# Nanobody mutations at a loop-rich site on a putative phage peptidase

An isoleucine, set in a loop between a cysteine and a proline, marks the site examined here on a putative peptidase from unclassified Caudoviricetes. Around it lie loops rich in proline, glycine and valine, and a strand bearing a glutamate and an arginine.

Target sequence: MIPVVGPVVQNPSIRHPAVDIACIPGSEVRAMANGHGTFHWDHDMGWVFTQGNISISHLDHKGVDRFYTVGEVISACGSTGRLSAGPHVHIEGPPEVLSRF

Starting nanobody: QVQLQESGGGLVQAGGSLRLSCAASGTDFRTNIFGWYRQAPGKEREFVAAIDSNGRTGYADSVKGRFTISRDNAKNTVYLQMNSLKPEDTAVYYCAVADVSGGRGYYDVYWGQGTQVTVSS

Co-folded model of the target and the binder:
């Protein structure tokens, strides 16, 4: 499941164990898995959605903590947090999730 | 430098159709993400649809199945085909582009001036 429309702008590496996807502000970001998802604020990463081993950062706003199914809207593309210089999402997760991009 | 010009708005009765166009210049279309947004009076601007350089599309749930975004790279133009229009679709519609040629975290979003769509019952 592709969580947001946009190109990969940074691939996983030792210094960046994540995928960064550029996206247009406010575009919908969707759950990549089934399971309970929670949101928290991080100074560097902004609004962060966590679902099991998967996290999606720099979200536009806090969504609702609840169970999500794959494809449900969790939040929107944002640029929140100190480390974001422009609209994108930062996705962390296990190798099988990161290889989907 | 980057310029976006929307067209195709107007007055239409519920159930009708309109096609919006957005002509773009001053940006590299091979790496761009285009989007359509709308803003009704007294409300915040909201996402409608997006299309990336690979042709992948995404839609707000409220317009899925009724609206289609497309692009013509030869004309540097993005379209929004709006079918089965409802009064709640009434808004100023804005085209936007995210130019991602600047690398990770370094890109700008540019906005058009907007075109009014009014759906009467």
């Amino acid at each position: 499941m592709i969580p947001v429309v946009g190109p990969v702008v940074q691939n996983p590496s030792i210094r960046h164990p994540a995928v960064d996807i550029a996206c247009i502000p406010g575009s919908e970001v969707r759950a990549m898995a089934n399971g309970h998802g929670t949101f928290h604020w991080d100074h560097d990463m902004g609004w962060v959605f966590t679902q099991g081993n998967i996290s999606i950062s720099h979200l536009d706003h806090k969504g609702v903590d609840r169970f999500y199914t794959v494809g449900e809207v969790i939040s929107a593309c944002g640029s929140t947090g100190r480390l974001s210089a422009g609209p994108h999402v930062h996705i962390e997760g296990p190798p099988e999730v990161l290889s989907r991009f | 430098q980057v310029q976006l010009q929307e067209s195709g708005g107007g007055l239409v009765q519920a159930g009708g159709s309109l096609r919006l166009s957005c002509a773009a210049s001053g940006t590299d279309f091979r790496t761009n993400i285009f989007g359509w947004y709308r803003q009704a009076p007294g409300k915040e601007r909201e996402f409608v649809a997006a299309i990336d350089s690979n042709g992948r599309t995404g839609y707000a749930d409220s317009v899925k199945g009724r609206f289609t975004i497309s692009r013509d790279n030869a004309k540097n133009t993005v379209y929004l085909q709006m079918n089965s229009l409802k009064p709640e679709d009434t808004a100023v519609y804005y085209c936007a582009v995210a130019d991602v040629s600047g690398g990770r975290g370094y890109y700008d979003v540019y906005w058009g001036q907007g075109t009014q769509v009014t759906v009467s019952s």

Every structure and binding effect described below was predicted by computation, and none was measured. Numbering is sequential along each chain and follows no antibody scheme.

In the starting model, the nanobody's Ile33 (CDR1) and Tyr37 (framework) met that isoleucine, target Ile24. CDR2 lay along target Val5 and Gly6, CDR3 covered target Ala22 and Ala85 to Pro87, and framework Asp61 formed a salt bridge with target Arg30. A script chose the mutations, making each variant from the best design so far, termed the reference.

## Arg56→Gln

Arg56→Gln in CDR2 left predicted binding about the same and was not retained. Arginine had hydrogen-bonded to the backbone of target Gly6, whereas glutamine only grazed target Ile2, Val5 and Gly6. That bond apparently contributed little in this design.

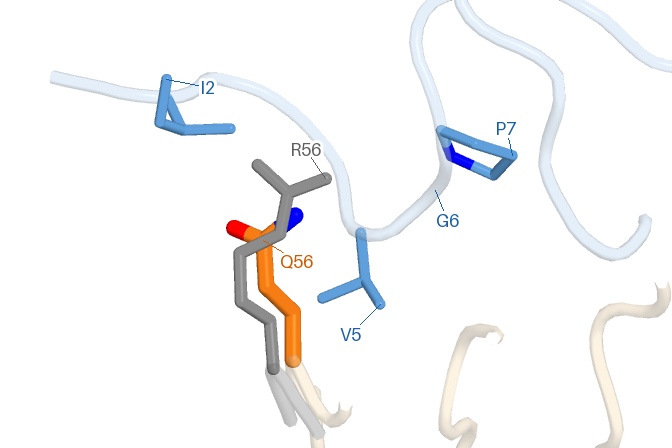
Arg56→Gln, with the old side chain in gray, the new one in orange, and target Ile2, Val5, Gly6 and Pro7 in blue. Each close-up shows one of several predicted models, with close polar atoms joined by dashes; the text counts only contacts that most of the models share.

## Ser53→Pro

Ser53→Pro in CDR2 was predicted to boost binding and became the reference. Serine had no consistent partner, but proline rested against target Pro7. Bringing the rings together probably buried nonpolar surface, and proline may also have stiffened the loop.

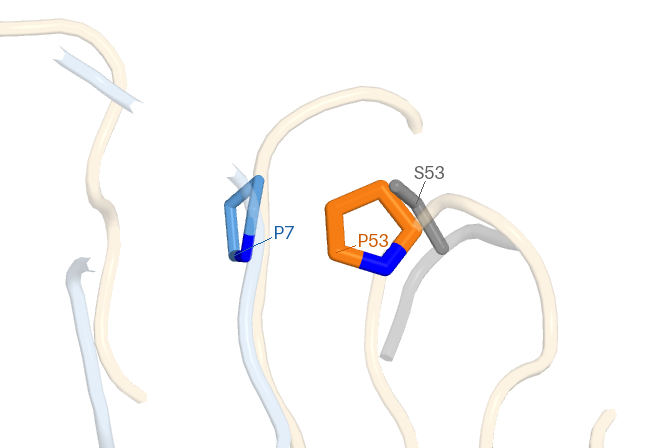
Ser53→Pro beside target Pro7.

## Ile33→Tyr

The calculation strongly disfavored Ile33→Tyr in CDR1. Isoleucine had nestled among target Pro7, Ala22, Cys23 and Ile24, while the variant could not be placed reliably on the target. A phenol ring may have been too large for that space.

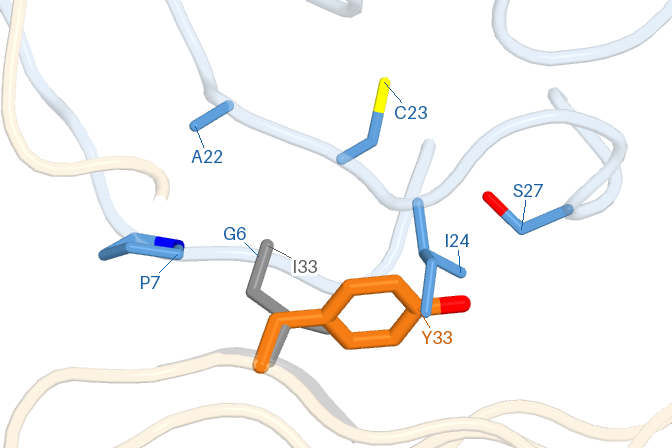
Ile33→Tyr, laid onto the earlier design's pose, among target Pro7, Ala22, Cys23 and Ile24.

## Asp52→Ser

With Asp52→Ser in CDR2, the modelled interaction got weaker. Aspartate had lain against target Val5 and Gly6, which the shorter serine scarcely reached. Binder Arg56 gained contact with target Ile2 and a hydrogen bond to the Val4 backbone, but binder Gly105 lost its backbone bond with target Gly86. The gains apparently did not offset the looser fit.

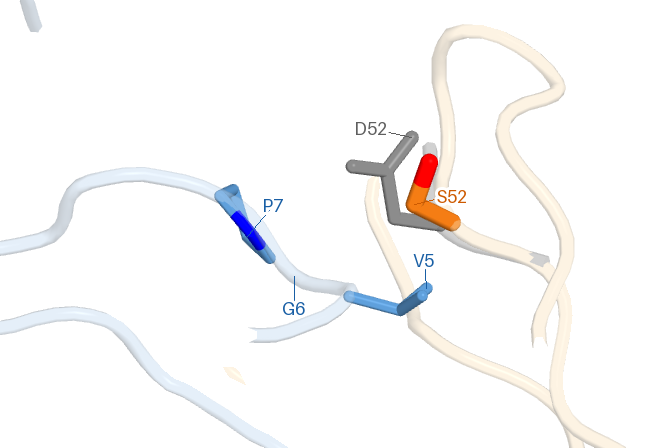
Asp52→Ser beside target Val5, Gly6 and Pro7.

## Val109→Glu

Val109→Glu in CDR3 was predicted to diminish binding sharply. Valine had covered target Pro25, and the variant had no dependable binding geometry. A carboxylate is costly to strip of water, and a proline ring would probably offer nothing in return.

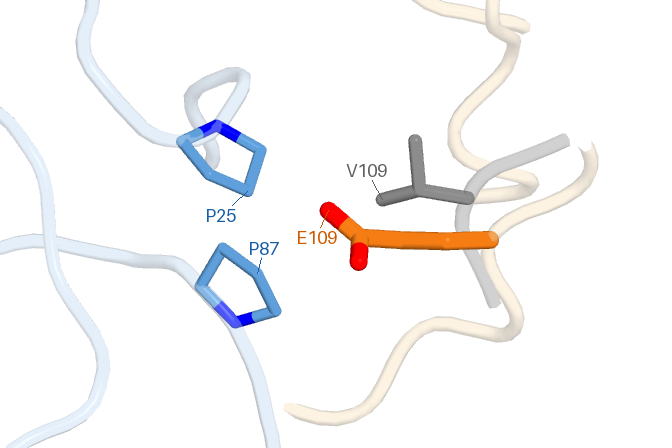
Val109→Glu near target Pro25 and Pro87.

## Val100→Tyr

The CDR3 variant Val100→Tyr underperformed in silico. Both side chains contacted target Ala22, so the larger ring found no new partner, while binder Arg104 lost a hydrogen bond to target Gln10. Accommodating tyrosine may have shifted the loop.

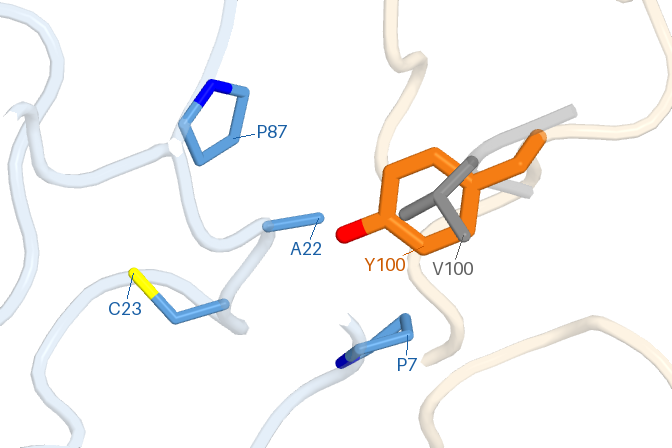
Val100→Tyr with target Pro7, Ala22, Cys23 and Pro87.

## Tyr106→Val

Tyr106→Val in CDR3 was favored by the calculation and carried forward. Tyrosine had leaned on target Ala85, whereas valine met target Cys23 and Pro87 and formed a backbone-to-backbone hydrogen bond with the latter. Binder Ala98 also reached target Ile24, although the nanobody lost the bond from Gly105 to target Gly86 and the contact of Tyr107 with target Pro87. The compact side chain seems to have let CDR3 settle differently.

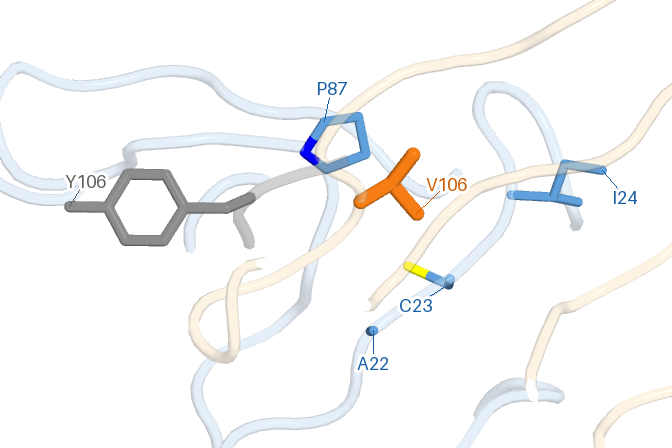
Tyr106→Val, with the old binder laid onto the new pose, near target Ala22, Cys23, Ile24 and Pro87.

## Ile33→Pro

On this reference, Ile33→Pro made the modelled interaction much weaker. Proline kept the contact with target Pro7 but gave up Cys23 and Ile24. Binder Tyr107 gained target Val9, yet binder Tyr59 and Asp61 lost their polar links to target Glu28 and Arg30, including the salt bridge. Such distant losses suggest that the whole nanobody shifted in this background.

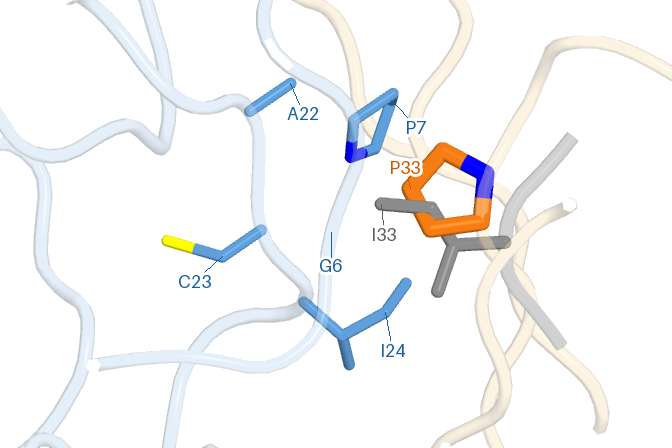
Ile33→Pro among target Gly6, Pro7, Ala22, Cys23 and Ile24.

## Ala50→Lys and Pro53→Met

Together, the CDR2 mutations Ala50→Lys and Pro53→Met were heavily disfavored by the calculation. Alanine had sat at the edge of target Val5 and Ile24, and proline against target Pro7, but no reliable complex emerged for the variant. A long, charged residue in a nonpolar space, the loss of the proline contact, or both could have been responsible.

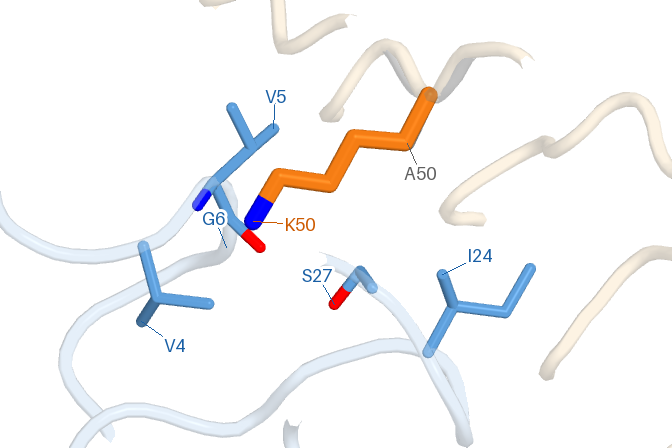
Ala50→Lys, laid onto the earlier design's pose, near target Val5, Ile24 and Ser27.

## Val106→Leu

Val106→Leu was predicted to diminish binding. Leucine held no lasting contact, forfeiting valine's packing with target Cys23 and Pro87 and its backbone bond. Binder Phe47 gained target Glu28, and binder Tyr107 engaged target Ala22 and the Cys23 backbone, without making up the difference. Since valine also surpassed tyrosine, this position appeared to suit a small, β-branched residue.

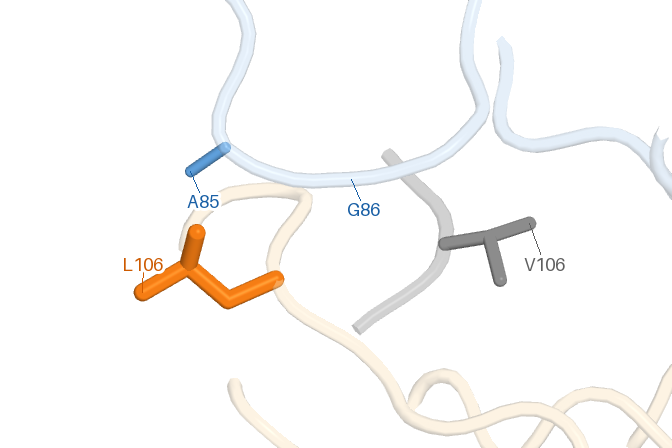
Val106→Leu, with the old binder laid onto the new pose, beside target Ala85 and Gly86.

## Ala50→Tyr and Asp52→Gly

The variant combining Ala50→Tyr and Asp52→Gly underperformed badly in silico. Its position on the target was uncertain, whereas in the reference Asp52 had contacted target Val5 and Gly6 and hydrogen-bonded to the Gly6 backbone. Removing that side chain may have hurt, as may crowding target Val5 and Ile24 with tyrosine, but the effects could not be separated.

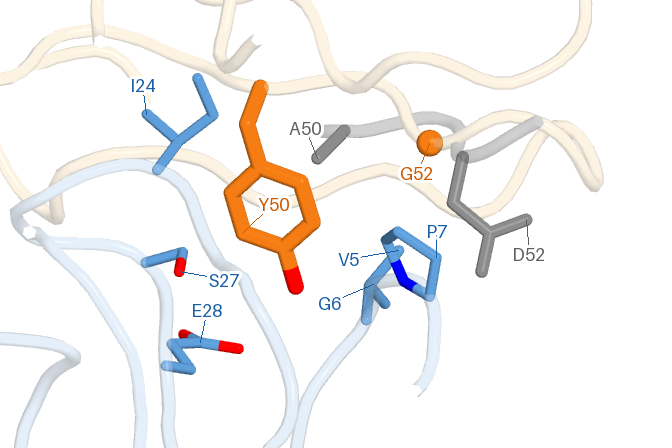
Ala50→Tyr and Asp52→Gly with target Val5, Gly6, Pro7, Ile24, Ser27 and Glu28.

## Phe34→Leu and Asp52→Thr

The modelled interaction got far weaker when Phe34→Leu in CDR1 accompanied Asp52→Thr. No trustworthy arrangement was obtained. Phenylalanine had only brushed target Ile24, so its replacement might have acted through the nanobody's own packing, while threonine might have failed to reproduce aspartate's fit at target Gly6. Neither mutation was tested alone.

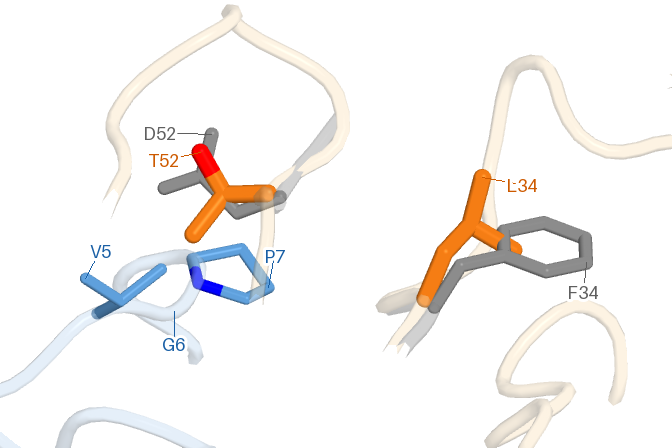
Asp52→Thr and Phe34→Leu, laid onto the earlier design's pose, with target Val5, Gly6 and Pro7.

## Ala98→Val and Val109→Leu

The CDR3 pair Ala98→Val and Val109→Leu outperformed the reference in silico, and both were retained. Val98 kept alanine's contact with target Ile24 and added target Pro87, while Leu109 stayed on target Pro25. Binder Ile33 gained target Val5, and binder Ala50 closed onto target Ile24. A salt bridge from binder Lys64 to target Glu28 replaced the polar links of binder Tyr59 and Asp61. Fuller nonpolar packing plausibly explains the gain, though neither mutation can be credited individually.

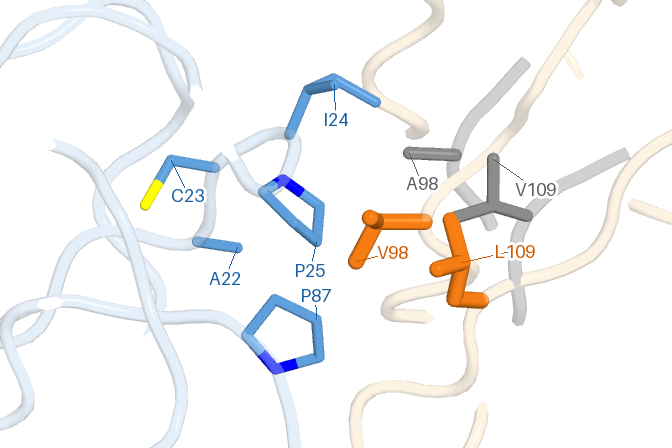
Ala98→Val and Val109→Leu near target Ile24, Pro25 and Pro87.

## Gly58→Ser

The calculation was essentially indifferent to Gly58→Ser in CDR2, so glycine stayed. Serine made firmer contact with target Val5, which binder Arg56 now also reached. These additions brought no evident benefit.

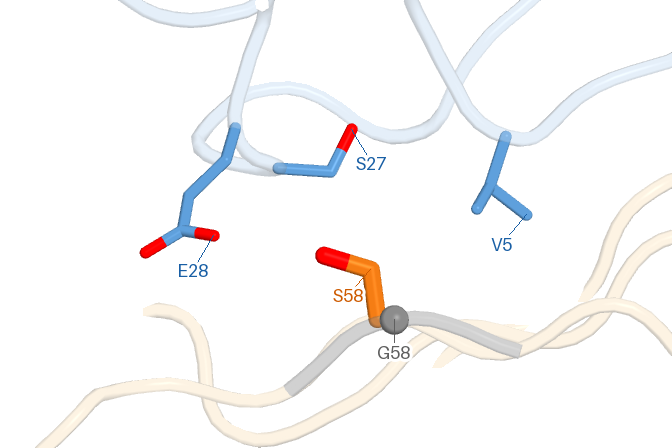
Gly58→Ser with target Val5, Ser27 and Glu28.

## Ile33→Pro in the Val98 and Leu109 background

Introduced into the current reference, Ile33→Pro was predicted to boost binding and was carried forward. Proline gave up isoleucine's contacts with target Val5 and Cys23, but held Pro7 and, this time, Ile24. Only Val98 and Leu109 distinguished this background from the one in which the same mutation had been strongly disfavored. They may have seated the nanobody so that a compact, rigid ring fitted, although the contacts alone do not explain why proline surpassed isoleucine.

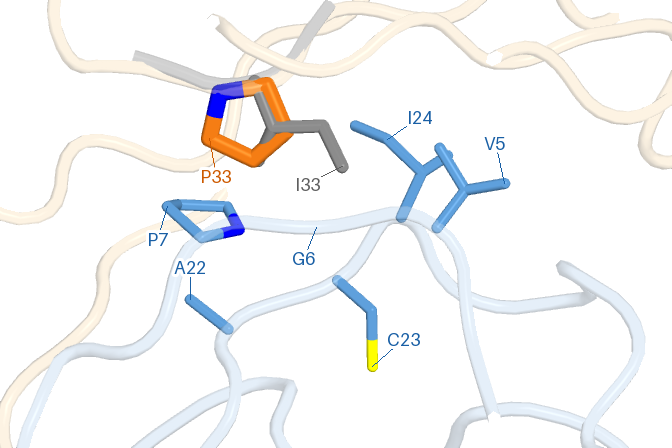
Ile33→Pro among target Val5, Pro7, Cys23 and Ile24.

## Asp52→Val

Asp52→Val was strongly disfavored by the calculation. Valine touched target Pro7 as well as Val5 and Gly6, but the hydrogen bonds from binder positions 52 and 56 to the Gly6 backbone disappeared. Binder Pro53 left target Pro7, and binder Tyr107 lost its backbone bond with target Ala85. Aspartate probably organized CDR2 against the target backbone in a way that nonpolar contact could not replace.

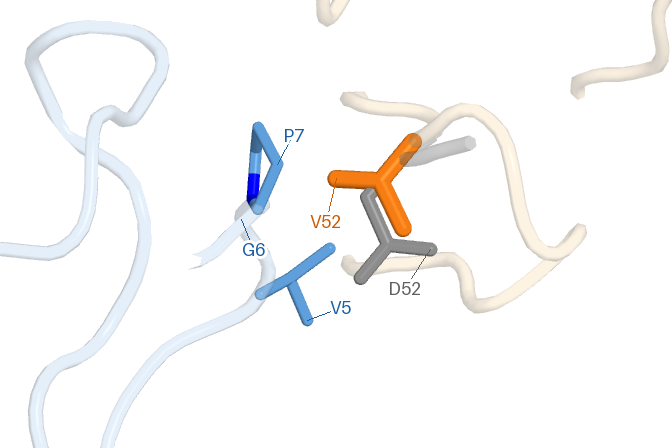
Asp52→Val beside target Val5, Gly6 and Pro7.

## Leu109→Phe

Leu109→Phe left the modelled interaction about as strong as before, and leucine was kept. The ring maintained contact with target Pro25 and extended to Pro87. The position thus seemed to tolerate extra hydrophobic bulk without rewarding it.

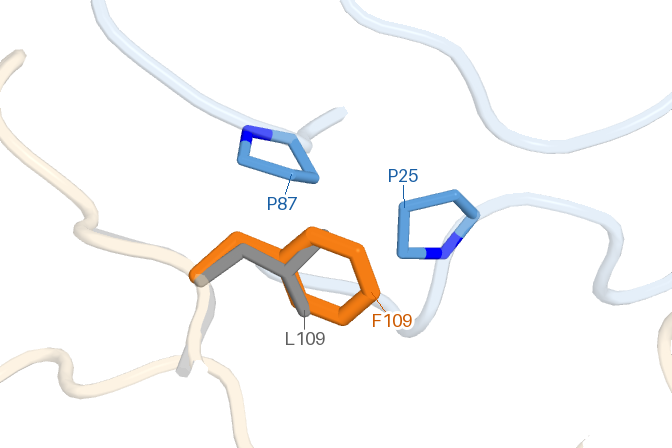
Leu109→Phe near target Pro25 and Pro87.

## Thr31→Tyr and Val98→Ala

Thr31→Tyr in CDR1, combined with the reversion Val98→Ala, was predicted to diminish binding greatly. Either residue at position 31 merely skimmed target Pro7. Alanine lost valine's hold on target Ile24 and Pro87, making only marginal contact with Cys23 and Ile24. Binder Tyr37 and Tyr107 gained packing against target Pro25 and Pro87, respectively, but Tyr107 lost its bond with target Ala85. The contacts point to position 98, though an effect of Tyr31 cannot be excluded.

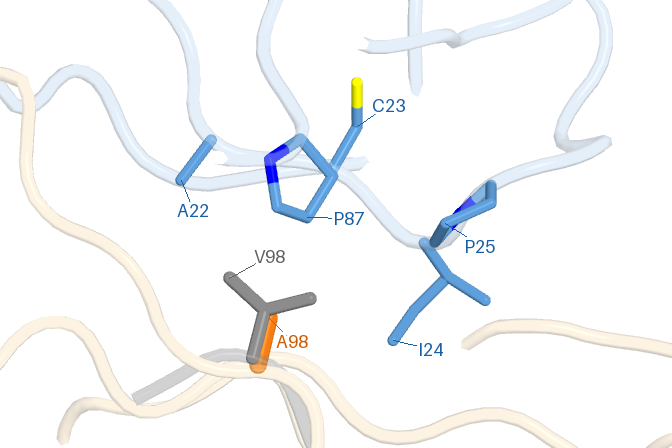
Val98→Ala with target Ala22, Cys23, Ile24, Pro25 and Pro87.

## The final design

The best design overall carried Ile33→Pro, Ser53→Pro, Ala98→Val, Tyr106→Val and Val109→Leu. It far outperformed the starting nanobody in silico, and its interface was predicted with confidence.

Final sequence: QVQLQESGGGLVQAGGSLRLSCAASGTDFRTNPFGWYRQAPGKEREFVAAIDPNGRTGYADSVKGRFTISRDNAKNTVYLQMNSLKPEDTAVYYCAVVDVSGGRGVYDLYWGQGTQVTVSS

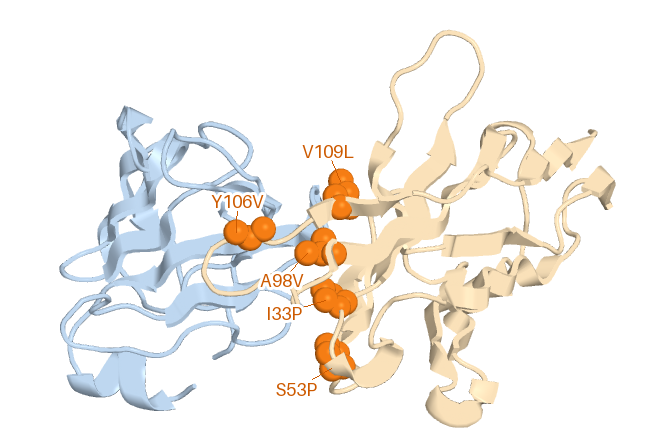
The final complex, with the target in pale blue, the nanobody in pale orange, and side chains that differ from the start as orange spheres.

## What the target asks of a binder

The predictions favored closely fitted nonpolar side chains around target Ile24, which was enclosed by binder Pro33, Tyr37, Phe47, Ala50 and Val98. Leucine or phenylalanine at binder position 109 suited target Pro25. Proline at 53 suited target Pro7, as did proline at 33, though only once Val98 and Leu109 were present. Valine was preferred at 106, perhaps for shaping CDR3, since it was not among the steady contacts of the final model. There, binder Tyr107 lay against target Val9, Gly86 and His88.

The favored design directed its hydrogen bonds at the target backbone, with binder Asp52 and Arg56 reaching Gly6, binder Tyr37 reaching Pro25, and binder Tyr107 reaching Ala85. Every variant that replaced Asp52 underperformed, whereas Arg56 could give way to glutamine. Binder Lys64 supplied a salt bridge to target Glu28, although neither it nor the framework aromatics were varied.

The calculations argued against tyrosine at binder positions 33 and 100, leucine or tyrosine at 106, and a negative charge at 109. Large residues at 50 and a return to alanine at 98 also appeared unfavorable, on the weaker evidence of paired mutations. Overall, the predictions favored keeping the aspartate at 52 and covering the target's isoleucine and prolines with modestly sized hydrophobic residues.